The target is cytidine deaminase from Flavobacteriales.

Target sequence: MEKKTYQFEYQKFNDLNELTDSDRKLVQISKEAAEKAYAPYSNFRVGAAILLENGEILTGSNQENASYPVGICAERTLLSYVHANFPDLKKIKMAVSVLDTNKDVSPCGMCRQTILEYEALQNQSIEILLHSTSGSVLSISSASALLPLHFDNRSLS

Starting binder sequence: GDREYNVSIDVYPLKDVNDPDNPYLLIEVTVEVDGEYLSFFFKKYKDSKYTLKFYVPSSGERIDKDKGKEFDSLDDVLKFALDTAIDYFN

Computed backbone of the complex, before any changes:
Amino acid sequence: MEKKTYQFEYQKFNDLNELTDSDRKLVQISKEAAEKAYAPYSNFRVGAAILLENGEILTGSNQENASYPVGICAERTLLSYVHANFPDLKKIKMAVSVLDTNKDVSPCGMCRQTILEYEALQNQSIEILLHSTSGSVLSISSASALLPLHFDNRSLS
Amino acid sequence: GDREYNVSIDVYPLKDVNDPDNPYLLIEVTVEVDGEYLSFFFKKYKDSKYTLKFYVPSSGERIDKDKGKEFDSLDDVLKFALDTAIDYFN
Repeated sequence: MEKKTYQFEYQKFNDLNELTDSDRKLVQISKEAAEKAYAPYSNFRVGAAILLENGEILTGSNQENASYPVGICAERTLLSYVHANFPDLKKIKMAVSVLDTNKDVSPCGMCRQTILEYEALQNQSIEILLHSTSGSVLSISSASALLPLHFDNRSLS
Repeated sequence: GDREYNVSIDVYPLKDVNDPDNPYLLIEVTVEVDGEYLSFFFKKYKDSKYTLKFYVPSSGERIDKDKGKEFDSLDDVLKFALDTAIDYFN
């Protein structure tokens, strides 16, 4: 029997002033997107903004349903559209903002797996910035850091 | 007082995937004085007025005052941003 350990590093910025101008702007854009969220059941509004390699920015927000499994998180809404419409552009960075909590937040399991799919497809990490109303930002270099022993396309081949 | 305010503009073409037929510009006007700043974010659709969404001081806390206010021109946007920043930093 052999014990193994998994470790990863992430950054926590205390406020938006500690970010680069580019990162701060992407976070602010994701906050604006969160205001458009359809979240009448949870009151947990989430917005996402993604930066593509050509400099374009797209946004999305969570769209809830009374049948909760039908709801789509902001990250999945955004990533699905981007891949369908811009399949050849690399996704560089995604900022996710949550308006209705002052606690640090992370993507749900489905959103982590979705980001991981597109990292694997493009063979390049997507940096993730996570922001709550407390003003702090978590910076995570890849979805793979959030999914140890993960399933990806290499598991199928 | 007699302070020097620096104004800069950055423009981001945006598409909301939940409303993809209505791409717009997000226009950031930053007013800086003495190492501090106030960044204003305006939305503009192709044939629309400029609409204030929010503004953010260098301290990082978003301000929603005057959200939804409309402007006919970029000059009006810049005047509003500068006047508001002067009041904020006094």

Every structure and binding outcome here is computed rather than measured.

## Mutant 1: K43R

Problem: Does changing the starting binder by K43R cost any binding?

Solution: No, it gains predicted binding. Both side chains sit near the target's like-charged K36, but arginine also rests against it and forms a salt bridge with target E32. That may outweigh two salt bridges lost elsewhere. This mutant becomes the template, the best design so far, on which further changes are made.

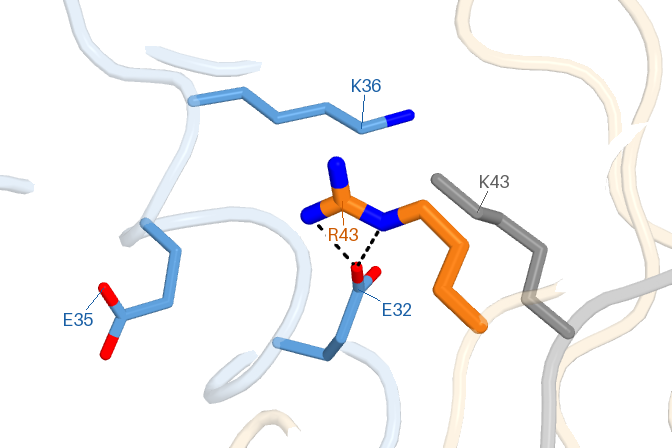
K43R beside target E32, E35 and K36, with the old side chain gray, the new one orange and target residues blue. In every panel, a dashed line is a polar contact in that particular model; the discussion ignores those that don't recur across predictions.

## Mutant 2: V56E

Problem: Is V56E predicted to bind better than the template?

Solution: No, it is predicted to be comparable. On the binder's fourth strand, valine only grazes the target, while glutamate hydrogen-bonds to target Q28 and pairs with K31. The cost of shedding water from a charge may offset these gains. The template stays.

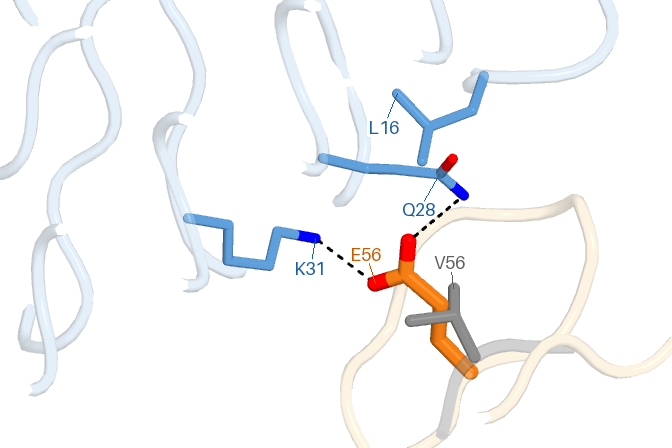
V56E beside target L16, Q28 and K31.

## Mutant 3: E28I

Problem: Does E28I bind more tightly or more loosely than the template?

Solution: More loosely, in the prediction. This second-strand glutamate forms a salt bridge with target R24, whereas isoleucine only brushes target Q28. Losing the charge pair probably hurts, and the change is dropped.

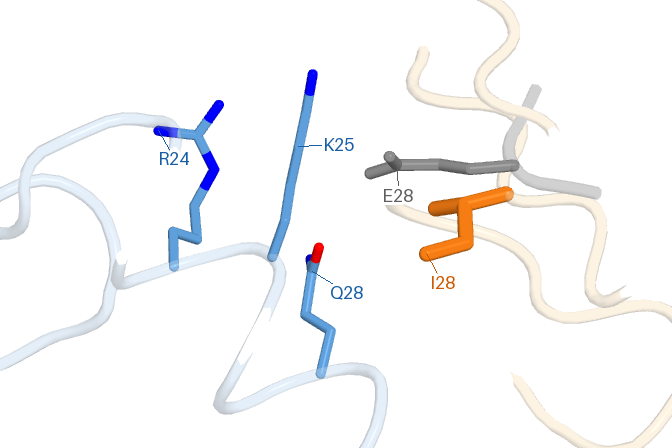
E28I beside target R24, K25 and Q28.

## Mutant 4: Y12F+K53A+R62K

Problem: Does Y12F+K53A+R62K cost us anything?

Solution: No, predicted binding improves, and all three changes join the template. First-strand F12 lies against target K25 and I29 as tyrosine did, and position 53 remains marginal to target E32. Loop residue K62 keeps the salt bridge to target E35 and additionally reaches L99. No single change can take the credit.

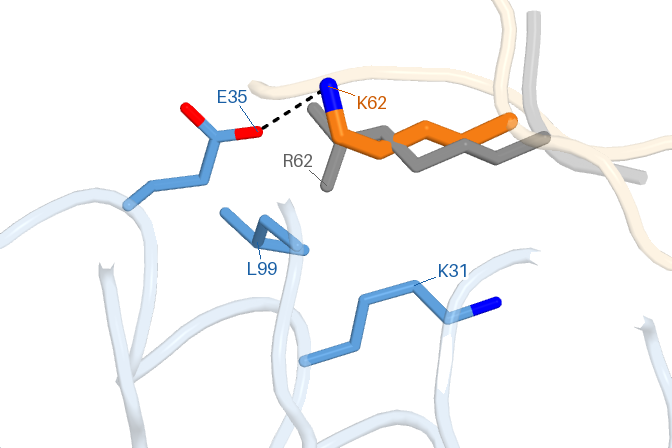
R62K beside target K31, E35 and L99.

## Mutant 5: S39D+F41L+V56E

Problem: Is S39D+F41L+V56E the better binder here?

Solution: Yes, it is predicted to be better, and becomes the template. On the third strand, D39 turns a glancing contact with target R24 into a salt bridge and hydrogen-bonds to target Q28, against which binder L41 packs as phenylalanine did. E56 again engages target Q28 and K31. Since V56E alone was neutral earlier, the gain probably involves its companions.

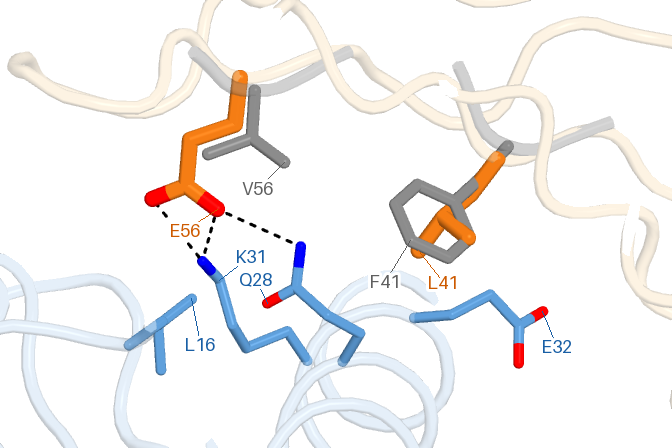
V56E and F41L beside target L16, Q28, K31 and E32.

## Mutant 6: L14V+D39P+K67Y

Problem: Does L14V+D39P+K67Y tighten or loosen binding?

Solution: It loosens predicted binding greatly, so the template stays. The shorter V14 touches target T59 but gives up the hydrophobic I29 and I57. P39 and Y67 lose salt bridges to target R24 and E35 respectively, and proline may also distort the third strand.

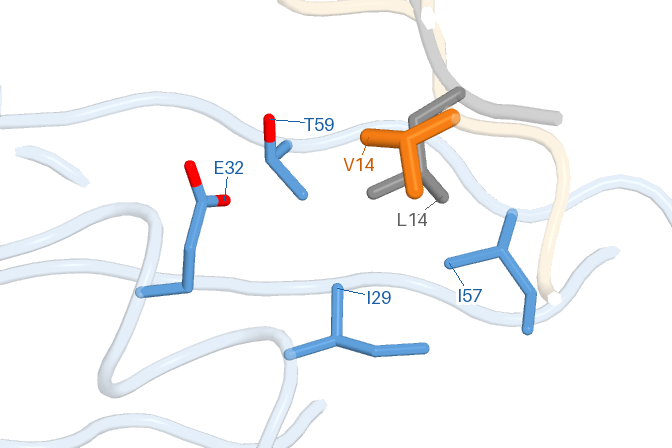
L14V beside target I29, E32, I57 and T59.

## Mutant 7: P57S

Problem: Is there a binding cost to P57S?

Solution: No, predicted binding holds. Neither proline nor serine makes lasting contact with the target from this loop, which likely explains the indifference. The template keeps proline.

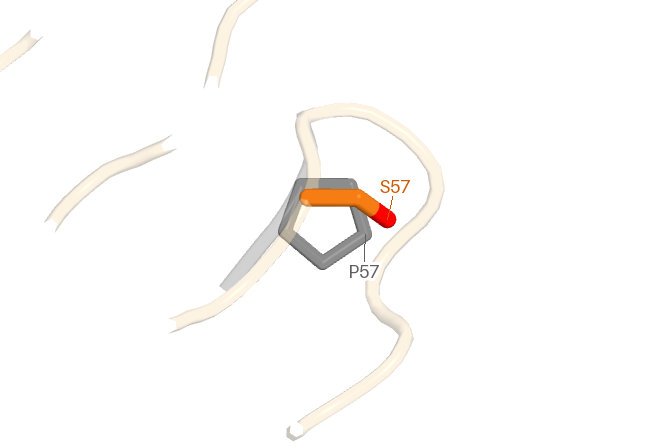
P57S, with no target residue close enough to draw.

## Mutant 8: K15L+P20F+K67P

Problem: Is K15L+P20F+K67P predicted to beat the template?

Solution: No, it is predicted to be far worse, and is discarded. L15 preserves lysine's contacts with target L58, T59 and Y81. In the binder's loops, however, the bulky F20 hardly meets target Y81, where proline sat snugly, and P67 loses the salt bridge to target E35. Either loss could contribute.

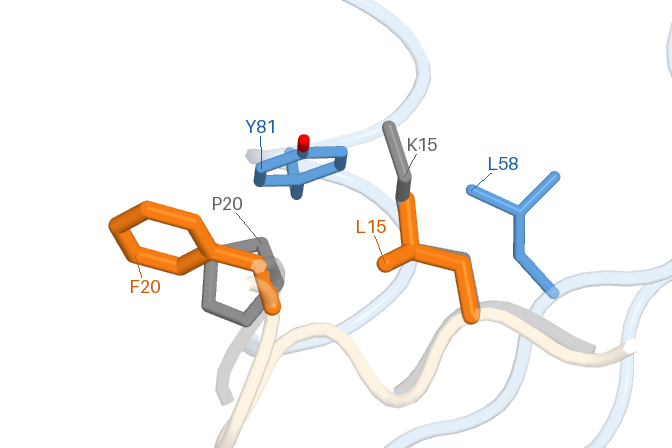
K15L and P20F beside target L58 and Y81.

## Mutant 9: K15L+D16N+V17L

Problem: Does K15L+D16N+V17L hold the target more tightly or more loosely?

Solution: Far more loosely, as modelled. Where the first strand ends, L15 loses its backbone hydrogen bond to target T59. N16 trades a salt bridge with target K36 for hydrogen bonds to T59 and S61, and binder L17 no longer packs against target L58 and T59. The segment appears to seat less well, and the template stays.

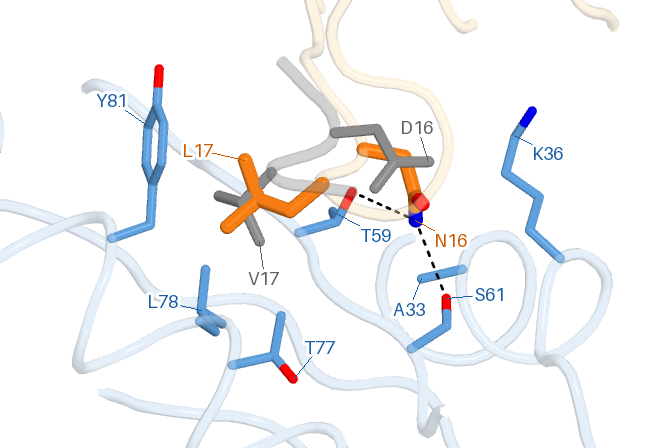
V17L and D16N beside target A33, K36, T59, S61, T77, L78 and Y81.

## Mutant 10: V17P+E56F+D64A

Problem: Does V17P+E56F+D64A cost any binding?

Solution: Yes, the predicted loss is large, and the changes are dropped. This mutant cannot be placed reliably on the target, so its contacts are unknown. Proline lacks an amide hydrogen and may break V17's backbone bond to target T59. Phenylalanine cannot replace E56's charge pairing, and any relief from removing D64 near target E35 seems insufficient.

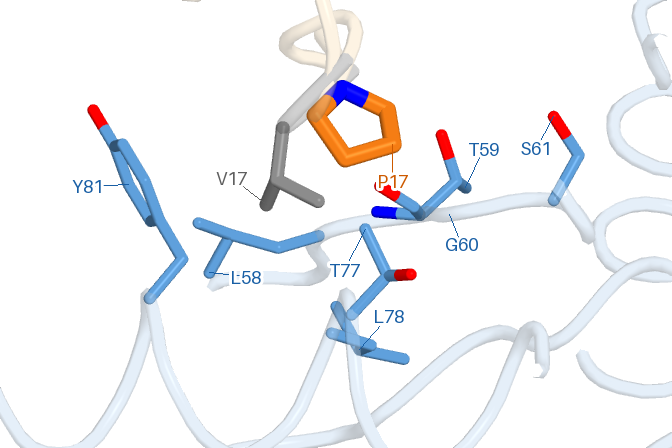
V17P, laid onto the template's pose, beside target L58, T59, G60, S61, T77, L78 and Y81.

## Mutant 11: L26Y

Problem: Does L26Y make a better binder?

Solution: No, it is predicted to be worse, so leucine stays. Both residues reach target I29 and E32 from the second strand, so their own contacts don't explain the result. The larger ring may disturb binder L41, which loses its packing against target Q28.

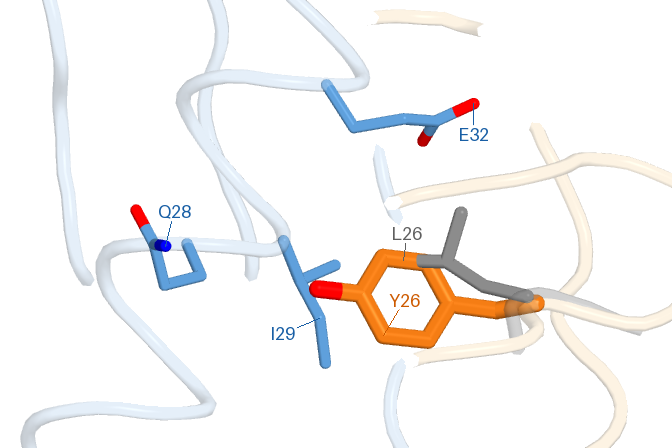
L26Y beside target Q28, I29 and E32.

## Mutant 12: E56K

Problem: Is binding tighter or looser with E56K?

Solution: Far looser, the prediction says. Reversing the charge removes the hydrogen bond to target Q28 and the salt bridge to K31. Since valine was tolerated here earlier without either bond, repulsion from target K31 probably adds to the damage. Glutamate stays.

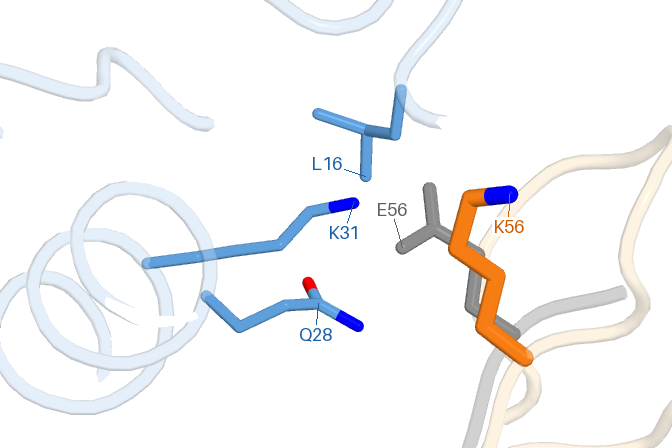
E56K beside target L16, Q28 and K31.

## Mutant 13: K15L+D16K+Y37I

Problem: Do we give up any binding with K15L+D16K+Y37I?

Solution: Yes, much predicted binding is lost, and the template stays. L15 keeps the old contacts. K16 finds hydrogen bonds to target S61 and the backbone of A33 and K36, but replaces a charge complementary to K36 with a like one. Third-strand I37 loses tyrosine's hydrogen bond and packing with target N17. These effects cannot be separated.

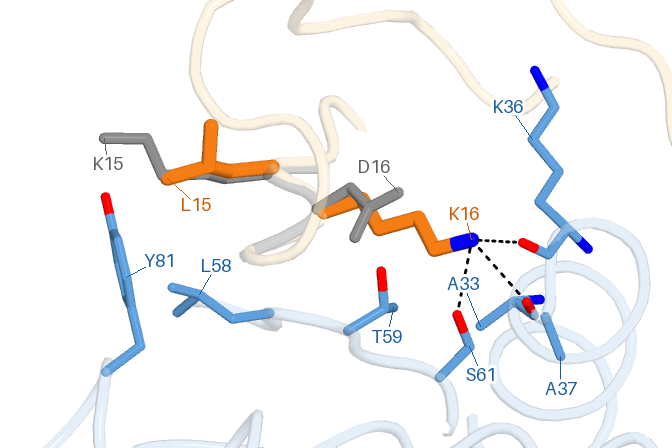
K15L and D16K beside target A33, K36, L58, T59, S61 and Y81.

## Mutant 14: E28I

Problem: Is E28I predicted to improve the current template?

Solution: Yes, it is predicted to bind better, and is kept. Isoleucine again gives up the salt bridge to target R24, but now packs against K25, while binder F12 gains contact with target I57. Unlike in mutant 3, binder D39 is there to pair with R24, which plausibly frees position 28 for nonpolar packing.

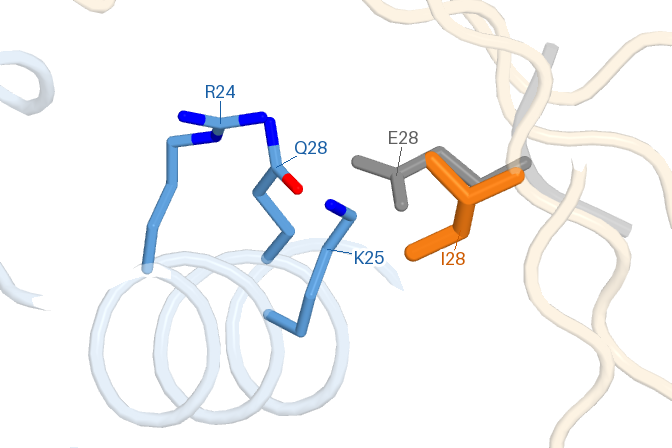
E28I beside target R24, K25 and Q28.

## Mutant 15: L14V+V17H+E56L

Problem: Does L14V+V17H+E56L bind more tightly or more loosely?

Solution: Far more loosely, by prediction, so it is discarded. V14 again loses target I29 and I57. H17 gains a hydrogen bond to target T77 but stops packing against L58 and T59. Binder L56 rests against target L16 and K31 without glutamate's polar bonds. All three may contribute.

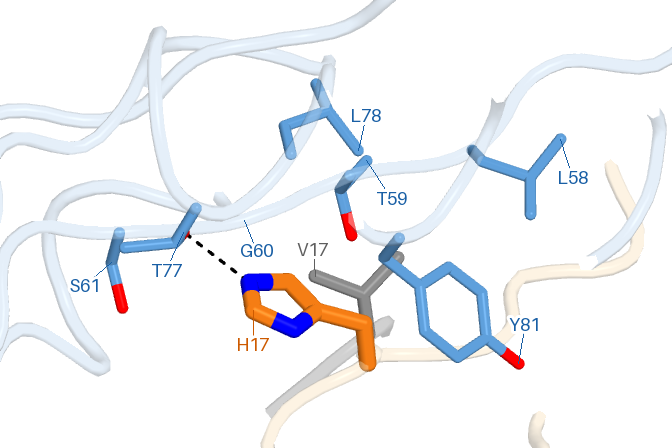
V17H beside target L58, T59, G60, S61, T77, L78 and Y81.

## What the target wants

The best design is mutant 14, which carries Y12F+E28I+S39D+F41L+K43R+K53A+V56E+R62K and is predicted to bind far better than the start.

Final binder sequence: GDREYNVSIDVFPLKDVNDPDNPYLLIIVTVEVDGEYLDFLFRKYKDSKYTLAFYEPSSGEKIDKDKGKEFDSLDDVLKFALDTAIDYFN

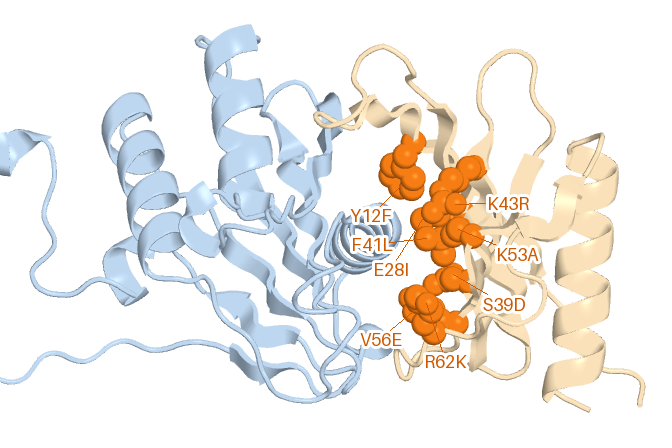
The final complex, with the target pale blue, the binder pale orange and changed side chains as orange spheres.

The predictions favor preserving the binder's first strand and following loop. Binder K15 and V17 make backbone bonds to target T59, and compact V17 and P20 sit against target Y81. Nonpolar binder residues F12, L14, L26 and I28 cover target K25, I29 and I57.

Around that patch, they favor complementary charges: acids at binder positions 16, 39 and 56 facing target K36, R24 and K31 respectively, and arginine at 43 with lysines at 62 and 67 facing the target's E32 and E35 patch.

They argue against lysine at binder position 56, tyrosine at 26, and leaving target R24 without an acidic partner. Shortening binder L14, enlarging V17 or P20, replacing K15 or D16, and adding prolines at the interface also look risky, though these were tried only in combinations.